Designing a minibinder against a Clostridioides DUF4116 domain-containing protein

Target sequence: MNEWNRFKWNKKMPVEIGICREAVKNYGNALKLVKEQTGEICMNAVKNDGLVLKYVKWDELKGKFLKEQAEKICMEAVKQNGWALKYVKKQTEEICLEAVKQDGLAIKFVKEQTKGICSKAISQDKIKEVIATKKYGEWVFSVDYNKDITKEEFIYRIYNSDGGFDLEKGINTHRQIYLDFLDQFETNYIRRKIFHFFIPFLCQYI

Starting binder: SSYRGRLIVEFASEADARRILDRHDVEAERDGNILTFRWEEPTEAAFIARMRRLIQVVLGEFGNAPGPLTFRFPIL

A model of the two together, with the target as the first chain:
């Protein structure tokens, strides 16, 4: 039995302010039970758990808050958990950029996806995008910081760089998917016979 | 426990994008000259097989065409 279930049984024991200050420091979800929210209580709650931003009573706080205070609470929530952006009503570019910095997948909660925000989300390790483009009759490839490279250069990067190979884990979690994607595109840079022999030799982790 | 995929293909024209949907039994979201394919599979092997099929459908029609063709494959 947790303390909050036991507390509900004592409806005549309203030490809510003291309990709320201590509770939200350690258990951000306690914000849900706070009847009289303050900026300090909200800030401490979101520092503990950014997703409790959903429990902030903005309409009741408008007369008590400066707008700068409200923006700071939202920013701290997003710094703690990028997915807290889901509960930010006024999304500034700065808050959106911080959210996607924390977690690139937070971009799905961005209301206005500008090029800058999209570029930031793509640059995070959690979102990888591979682009195959036909230029001058040949296929070239782009991923992260590698623009318009050959198929051969892309395969080399998969085995020898952070962008396609996780050396710290001894595995490449997306290597097979990348290799199969690249295999769909014929190029003039590698003879098929040499390519097939060379790639199996280099795939020592498969 | 599941693999969700997205493939975004930009064609030379809206007509080219429509031709894929008209001639092939594939589901995609179209925005002008752009098709977005979405799929979900329980295994990696099935995920890759669907990705290959979708790419080959497009390349079968436009792989040798002179116009621009771009595939964007966001993985996560």
């Amino acid at each position: 039995m947790n303390e909050w279930n036991r507390f509900k049984w004592n409806k005549k024991m309203p030490v809510e302010i003291g309990i709320c200050r201590e509770a939200v420091k350690n258990y951000g979800n306690a914000l849900k039970l706070v009847k009289e929210q303050t900026g300090e209580i909200c800030m401490n709650a979101v520092k503990n758990d950014g997703l409790v931003l959903k429990y902030v009573k903005w309409d009741e706080l408008k007369g008590k808050f400066l707008k700068e205070q409200a923006e700071k609470i939202c920013m701290e929530a997003v710094k703690q958990n990028g997915w807290a952006l889901k509960y930010v009503k006024k999304q500034t570019e700065e808050i959106c950029l911080e959210a996607v910095k924390q977690d690139g997948l937070a971009i799905k909660f961005v209301k206005e996806q500008t090029k800058g925000i999209c570029s930031k989300a793509i640059s995070q390790d959690k979102i990888k995008e591979v682009i195959a483009t036909k230029k001058y009759g040949e296929w070239v490839f782009s991923v992260d910081y590698n623009k318009d490279i050959t198929k051969e250069e892309f395969i080399y990067r998969i085995y020898n760089s952070d962008g396609g190979f996780d050396l710290e884990k001894g595995i490449n979690t997306h290597r097979q998917i990348y290799l199969d994607f690249l295999d769909q595109f014929e190029t003039n840079y590698i003879r098929r016979k040499i390519f097939h022999f060379f790639i199996p030799f280099l795939c020592q982790y498969i | 426990s599941s693999y969700r995929g997205r493939l975004i293909v930009e064609f030379a024209s809206e007509a080219d994008a429509r031709r894929i949907l008209d001639r092939h039994d594939v589901e995609a979201e179209r925005d002008g000259n752009i098709l977005t394919f979405r799929w979900e599979e329980p295994t990696e092997a099935a995920f890759i097989a669907r990705m290959r099929r979708l790419i080959q459908v497009v390349l079968g029609e436009f792989g040798n065409a002179p116009g621009p063709l771009t595939f964007r494959f966001p993985i996560l």

Every structure and every verdict on binding here is a computed prediction, not a measurement.

1. p.Ile75Val: keep or toss, binding-wise? Result: Either; predicted binding is unaffected, so the starting binder remains the working design. In the binder's fourth strand, valine retains the backbone hydrogen bond to target Lys128 and the contact with Tyr178. It no longer reaches His174 or Ile177, apparently at little cost.

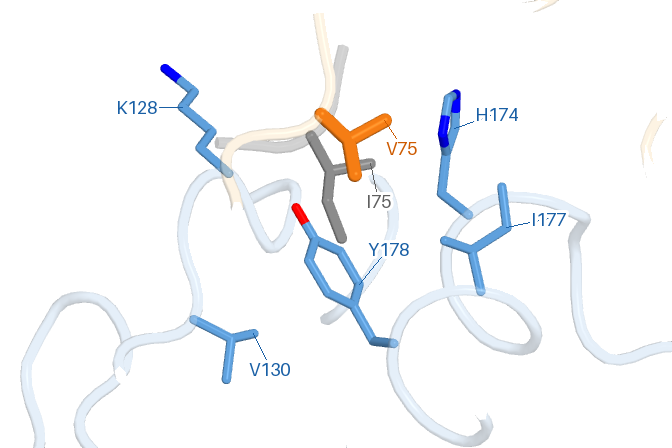
The p.Ile75Val change near target His174, Ile177 and Tyr178, with the old side chain gray, the new one orange and target residues blue. The close-ups each come from a single predicted structure, whose polar contacts are dashed; the text follows the consensus of the predictions, so the two can differ.

2. Could p.Gln56His with p.Pro74Ala weaken the interaction? Result: Unlikely; the pair should strengthen it, and both enter the working design. His56, in the second helix, gives up a hydrogen bond to target Gln184, while Ala74 only grazes the target. Binder Ile75 loses its backbone bond to Lys128, but binder Arg6 gains a salt bridge to target Glu129. That bridge may explain the gain, though neither change can be credited alone.

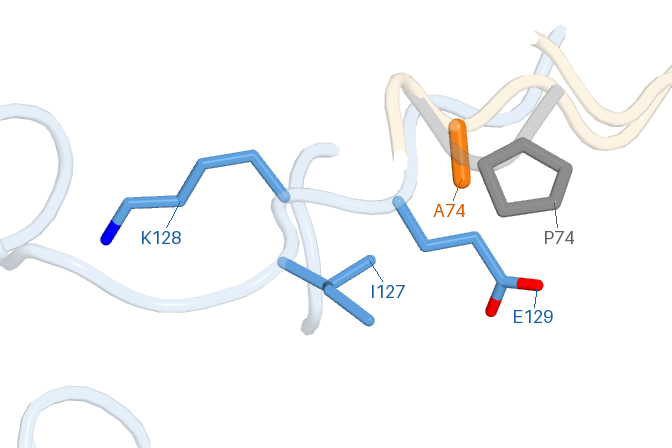
The p.Pro74Ala change beside target Ile127, Lys128 and Glu129.

3. Does p.Arg52Lys undermine what the working design does well? Result: No, it is predicted to keep pace, and Arg52 stays. Lysine preserves the positive charge on the second helix, the salt bridge to target Asp180 and the contact with Gln184.

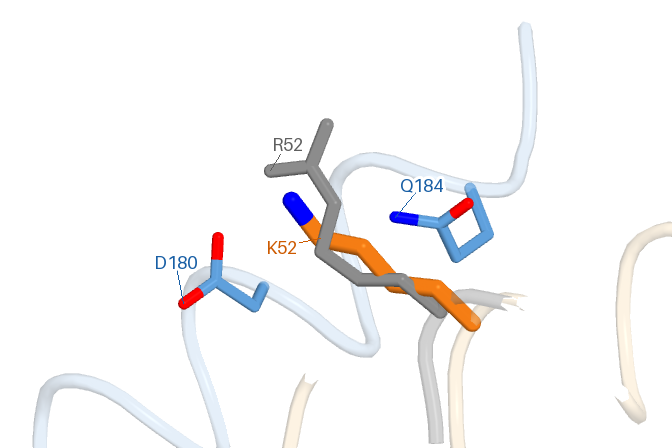
The p.Arg52Lys change with target Asp180 and Gln184.

4. Would the binder bind better or worse after p.Ala65Val and p.Ile75Leu? Result: Neither; binding should be similar, and the pair is set aside. Loop residue 65 bonds to target Lys134 through its backbone, which valine can also do. Leu75 touches target Ile177 but leaves His174 and Tyr178, again suggesting latitude among greasy side chains here.

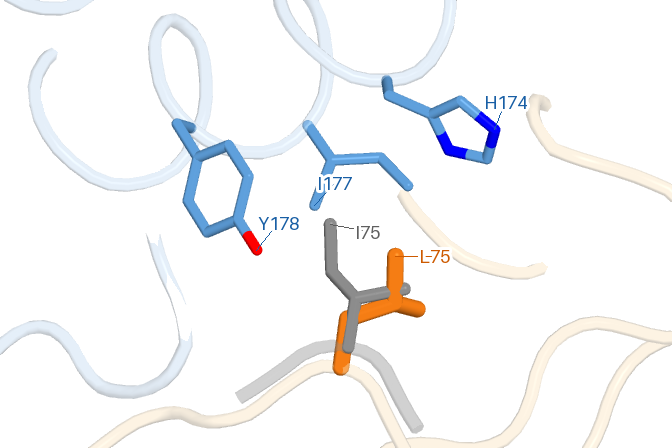
The p.Ile75Leu change near target His174, Ile177 and Tyr178.

5. p.Arg52Glu: keep or toss? Result: Either; computed binding holds level, and the working design stands. Glutamate still rests against target Gln184, but replaces the salt bridge to Asp180 with two negative charges close together. Since even reversal is tolerated, that bridge probably contributes little.

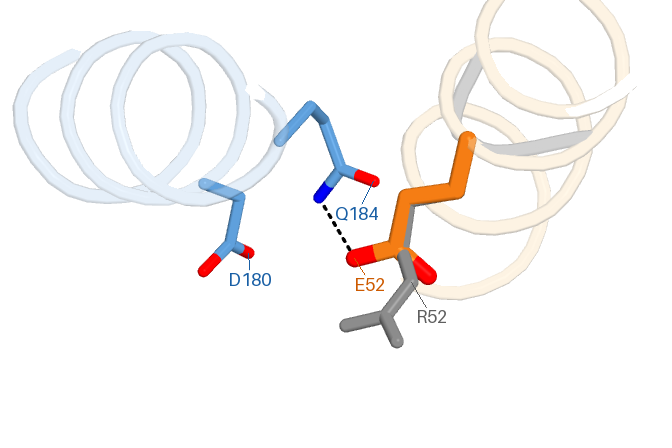
The p.Arg52Glu change near target Asp180 and Gln184, with the old binder overlaid on the new pose.

6. Could p.Phe73Asp weaken the interaction? Result: Yes, it likely weakens it greatly, and it is rejected. Phe73, in the fourth strand, forms a backbone bond with target Val130 and sets its ring against Ile177, Tyr178 and Phe181. With aspartate, the binder cannot be placed reliably. A small charged group presumably suits this hydrophobic patch poorly.

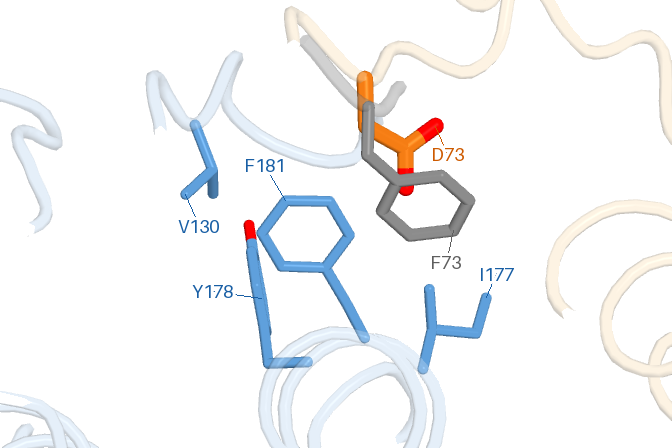
The p.Phe73Asp change with target Val130, Ile177, Tyr178 and Phe181.

7. Does p.Thr70Ile undermine the working design's strengths? Result: No, it is predicted to build on them, and Ile70 is carried forward. Both side chains merely brush target Ile131, Ala132 and Thr133. Binder Ala65 and Leu69 even lose their backbone bonds to target Lys134, and Ile55 leaves Phe185. Isoleucine suits a strand and adds hydrophobic surface, but the contacts do not explain the gain.

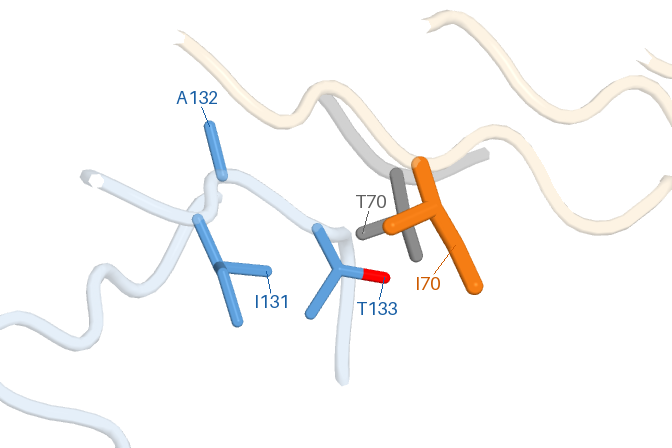
The p.Thr70Ile change beside target Ile131, Ala132 and Thr133.

8. Would binding be better or worse after p.Arg52Ser and p.Ile75Ser? Result: Worse, by prediction, so both are dropped. Ser52 hydrogen-bonds to target Gln184 but forfeits salt bridges to Asp180 and Asp183. Ser75 touches target Ile127 instead of His174, Ile177 and Tyr178. Given the earlier tolerance at 52, losing a hydrophobic side chain at 75 seems the likelier cause, though it is not isolated.

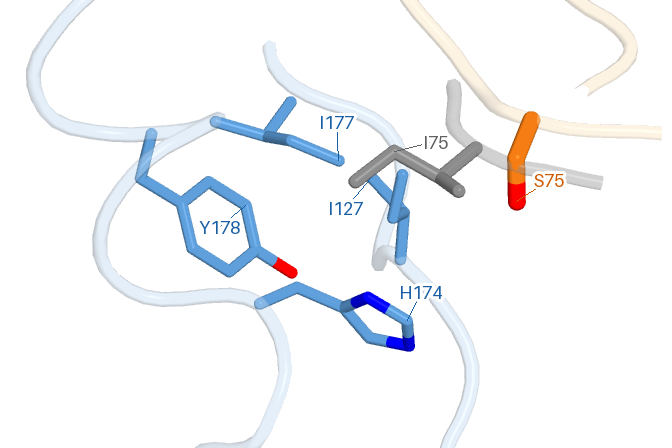
The p.Ile75Ser change with target Ile127, His174, Ile177 and Tyr178.

9. p.Phe71Leu with p.Ile75Pro: keep or toss? Result: Toss; predicted binding worsens. Leu71 keeps the backbone bond to target Ala132 and the contacts with Trp139 and Phe185. Pro75 keeps target His174 and Tyr178, but both it and binder Tyr3 lose Ile177. Either the missing aromatic ring or proline's constrained backbone could be responsible.

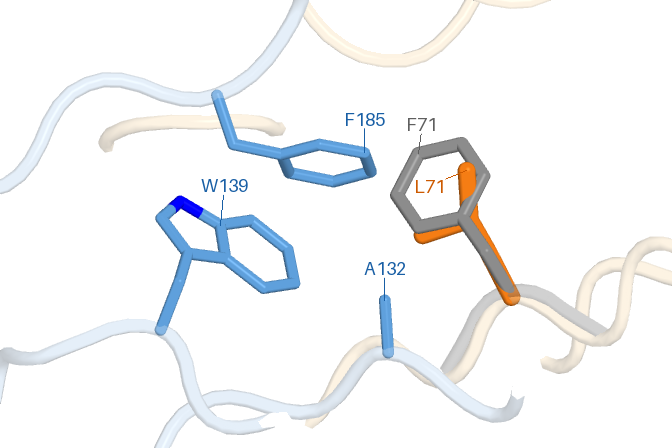
The p.Phe71Leu change with target Ala132, Trp139 and Phe185.

10. Could p.Phe73Leu weaken the interaction? Result: Yes, it likely does, and Phe73 stays. Leucine retains the backbone bond to target Val130 and touches Phe181, but misses Ile177 and Tyr178. Gains elsewhere, including binder Met51 reaching Ile177, do not compensate. Being hydrophobic seems insufficient here without the ring's size and shape.

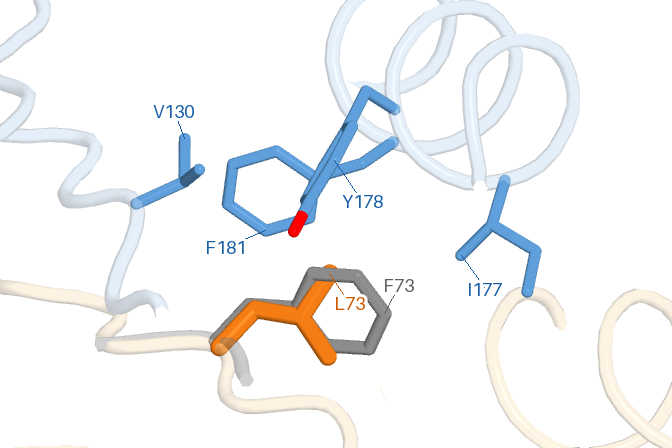
The p.Phe73Leu change near target Ile177, Tyr178 and Phe181, with the old binder overlaid on the new pose.

11. Does p.Arg72Lys undermine the working design? Result: No, it should keep pace, though it is not adopted. Lysine still lies along target Glu129 and Ile131 but loses arginine's salt bridge to Glu129. A long, positive side chain apparently suffices at this strand position.

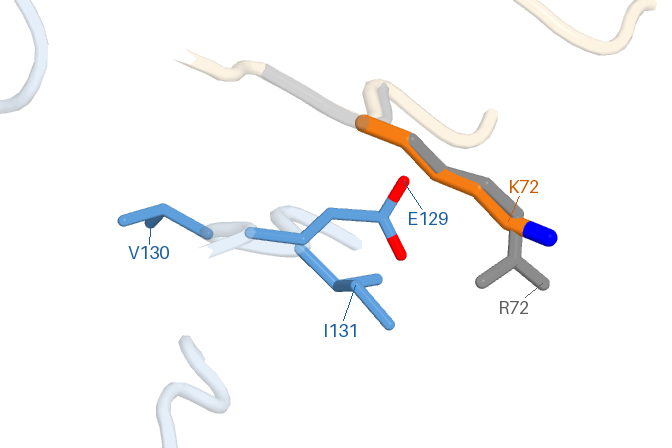
The p.Arg72Lys change beside target Glu129, Val130 and Ile131.

12. Would binding be better or worse after p.Met51Trp and p.Arg72His? Result: Much worse, the prediction says, and both are discarded. Trp51, in the second helix, keeps target Phe181 but loses Asp180. His72 abandons target Glu129, touching Leu105, Lys108 and Ile131. Binder Tyr3 and Ile48 also lose contacts with the target's helix. Tryptophan's bulk may disturb that packing, but the two effects cannot be separated.

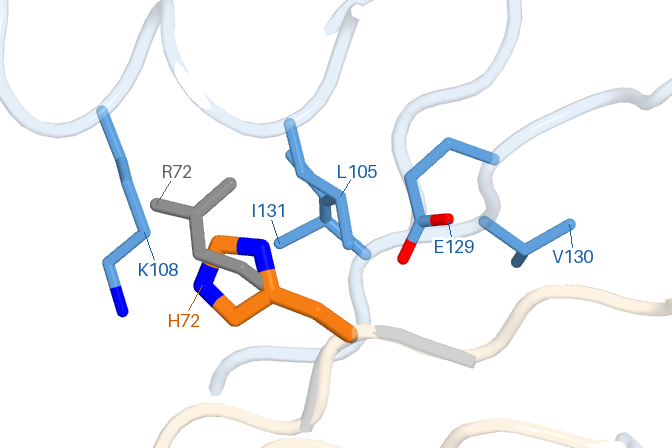
The p.Arg72His change near target Leu105, Lys108, Glu129 and Ile131, with the old binder overlaid on the new pose.

13. p.Arg6Ile: keep or toss? Result: Toss; predicted binding falls sharply. Isoleucine, in the first strand, cannot form arginine's salt bridge to target Glu129 and only skims Ile107, Lys108 and Gln113. The binder settles differently, gaining some hydrogen bonds while its Tyr3, Glu44 and Phe47 all leave target Ile177. Arg6 may therefore help position the whole binder.

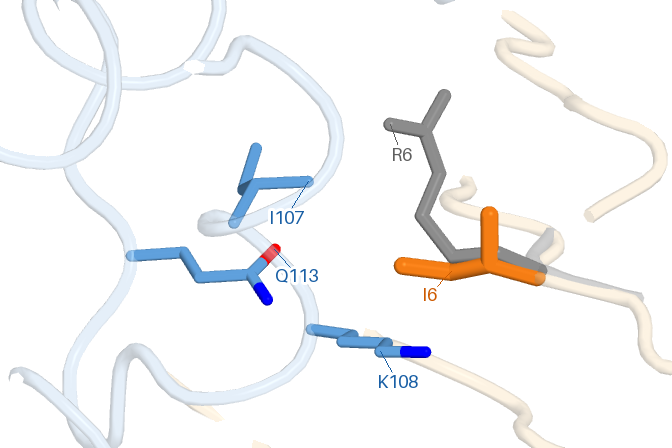
The p.Arg6Ile change near target Ile107, Lys108 and Gln113, with the old binder overlaid on the new pose.

14. Could p.Phe73Val with p.Ala74Glu weaken the interaction? Result: Yes, a large loss is expected, and neither is kept. Val73 holds target Val130 and Phe181 but loses Ile177 and Tyr178. Glu74 brings a negative charge close to target Glu129, and the bridge from binder Arg6 disappears. Poorer packing and repulsion could both contribute.

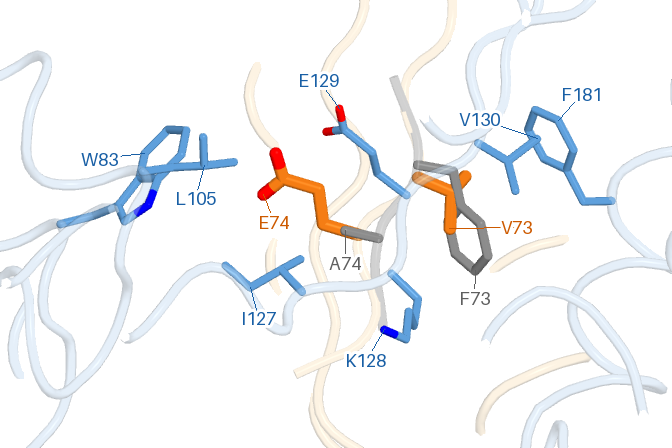
The p.Phe73Val and p.Ala74Glu changes near target Glu129, Val130 and Phe181, with the old binder overlaid on the new pose.

15. Does p.Arg52Tyr undermine the working design? Result: No, it keeps pace in the prediction, and Arg52 remains. Tyrosine exchanges the salt bridges to target Asp180 and Asp183 for a hydrogen bond to Asp183, still leaning on Gln184. Positive charge again looks dispensable here.

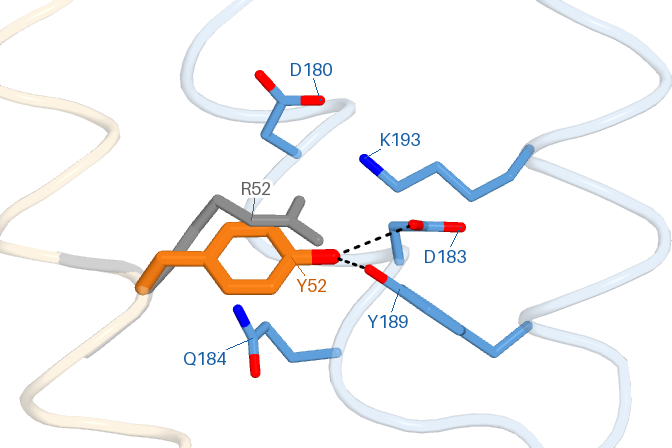
The p.Arg52Tyr change near target Asp180, Asp183 and Gln184, with the old binder overlaid on the new pose.

16. Would binding be better or worse after p.Phe73Tyr? Result: Worse, according to the prediction, so it is left out. Tyrosine keeps the backbone bond to target Val130 and the contacts with Ile177 and Phe181, but loses Tyr178. Its added hydroxyl may fit poorly in a site that seems sensitive to both shape and polarity.

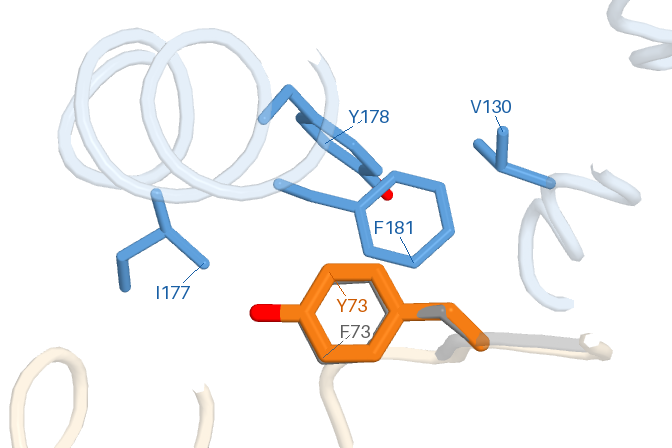
The p.Phe73Tyr change near target Ile177, Tyr178 and Phe181, with the old binder overlaid on the new pose.

17. p.Arg6Glu with p.Ala74Pro: keep or toss? Result: Toss; computed binding is far worse. Glu6 loses the bridge to target Glu129 and finds no lasting partner, while the restored Pro74 just grazes target Lys126. The binder moves, and target Ala132 now pairs with binder Leu69 instead of Phe71. This echoes p.Arg6Ile, although proline may contribute too.

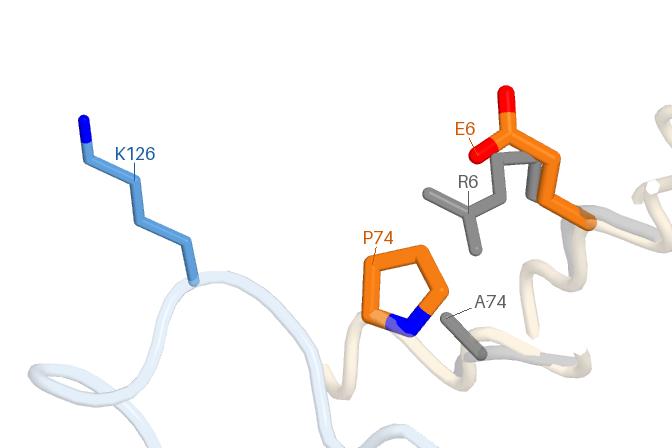
The p.Arg6Glu and p.Ala74Pro changes with target Lys126, with the old binder overlaid on the new pose.

The best design overall is candidate 7, carrying p.Gln56His, p.Thr70Ile and p.Pro74Ala. Its interface is modelled with confidence, and it is predicted to bind far better than the starting binder.

Final binder: SSYRGRLIVEFASEADARRILDRHDVEAERDGNILTFRWEEPTEAAFIARMRRLIHVVLGEFGNAPGPLIFRFAIL

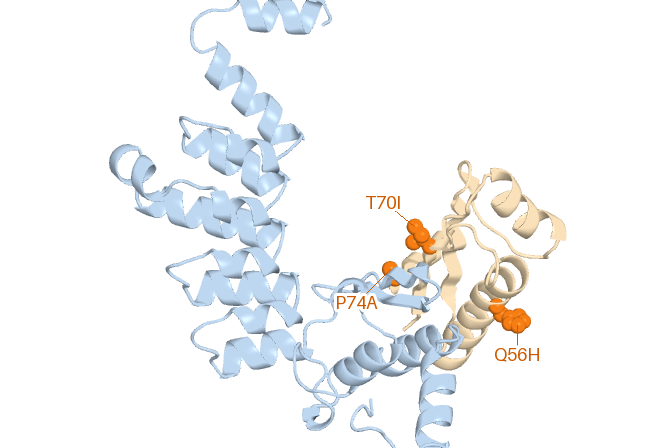
The final complex, with the target pale blue, the binder pale orange and side chains that differ from the start as orange spheres.

What does this target want? The predictions favor a binder strand whose residues 71 and 73 pair by backbone with target Ala132 and Val130, beside a helix whose Ile48, Met51, Ile55 and Leu59 cover the target's surface around Ile177, Phe181 and Phe185. They most clearly favor phenylalanine at binder position 73, against target Ile177, Tyr178 and Phe181, and arginine at 6, facing target Glu129. Isoleucine is preferred to threonine at 70, and His56 with Ala74 is favored as a pair.

Position 75 appears to accept isoleucine, valine or leucine, position 72 arginine or lysine, and position 52 either charge or tyrosine. The predictions argue against replacing Phe73 or Arg6. Trp51, Leu71, His72, Glu74, Pro74, and serine or proline at 75 also warrant caution, though each was introduced only alongside another change.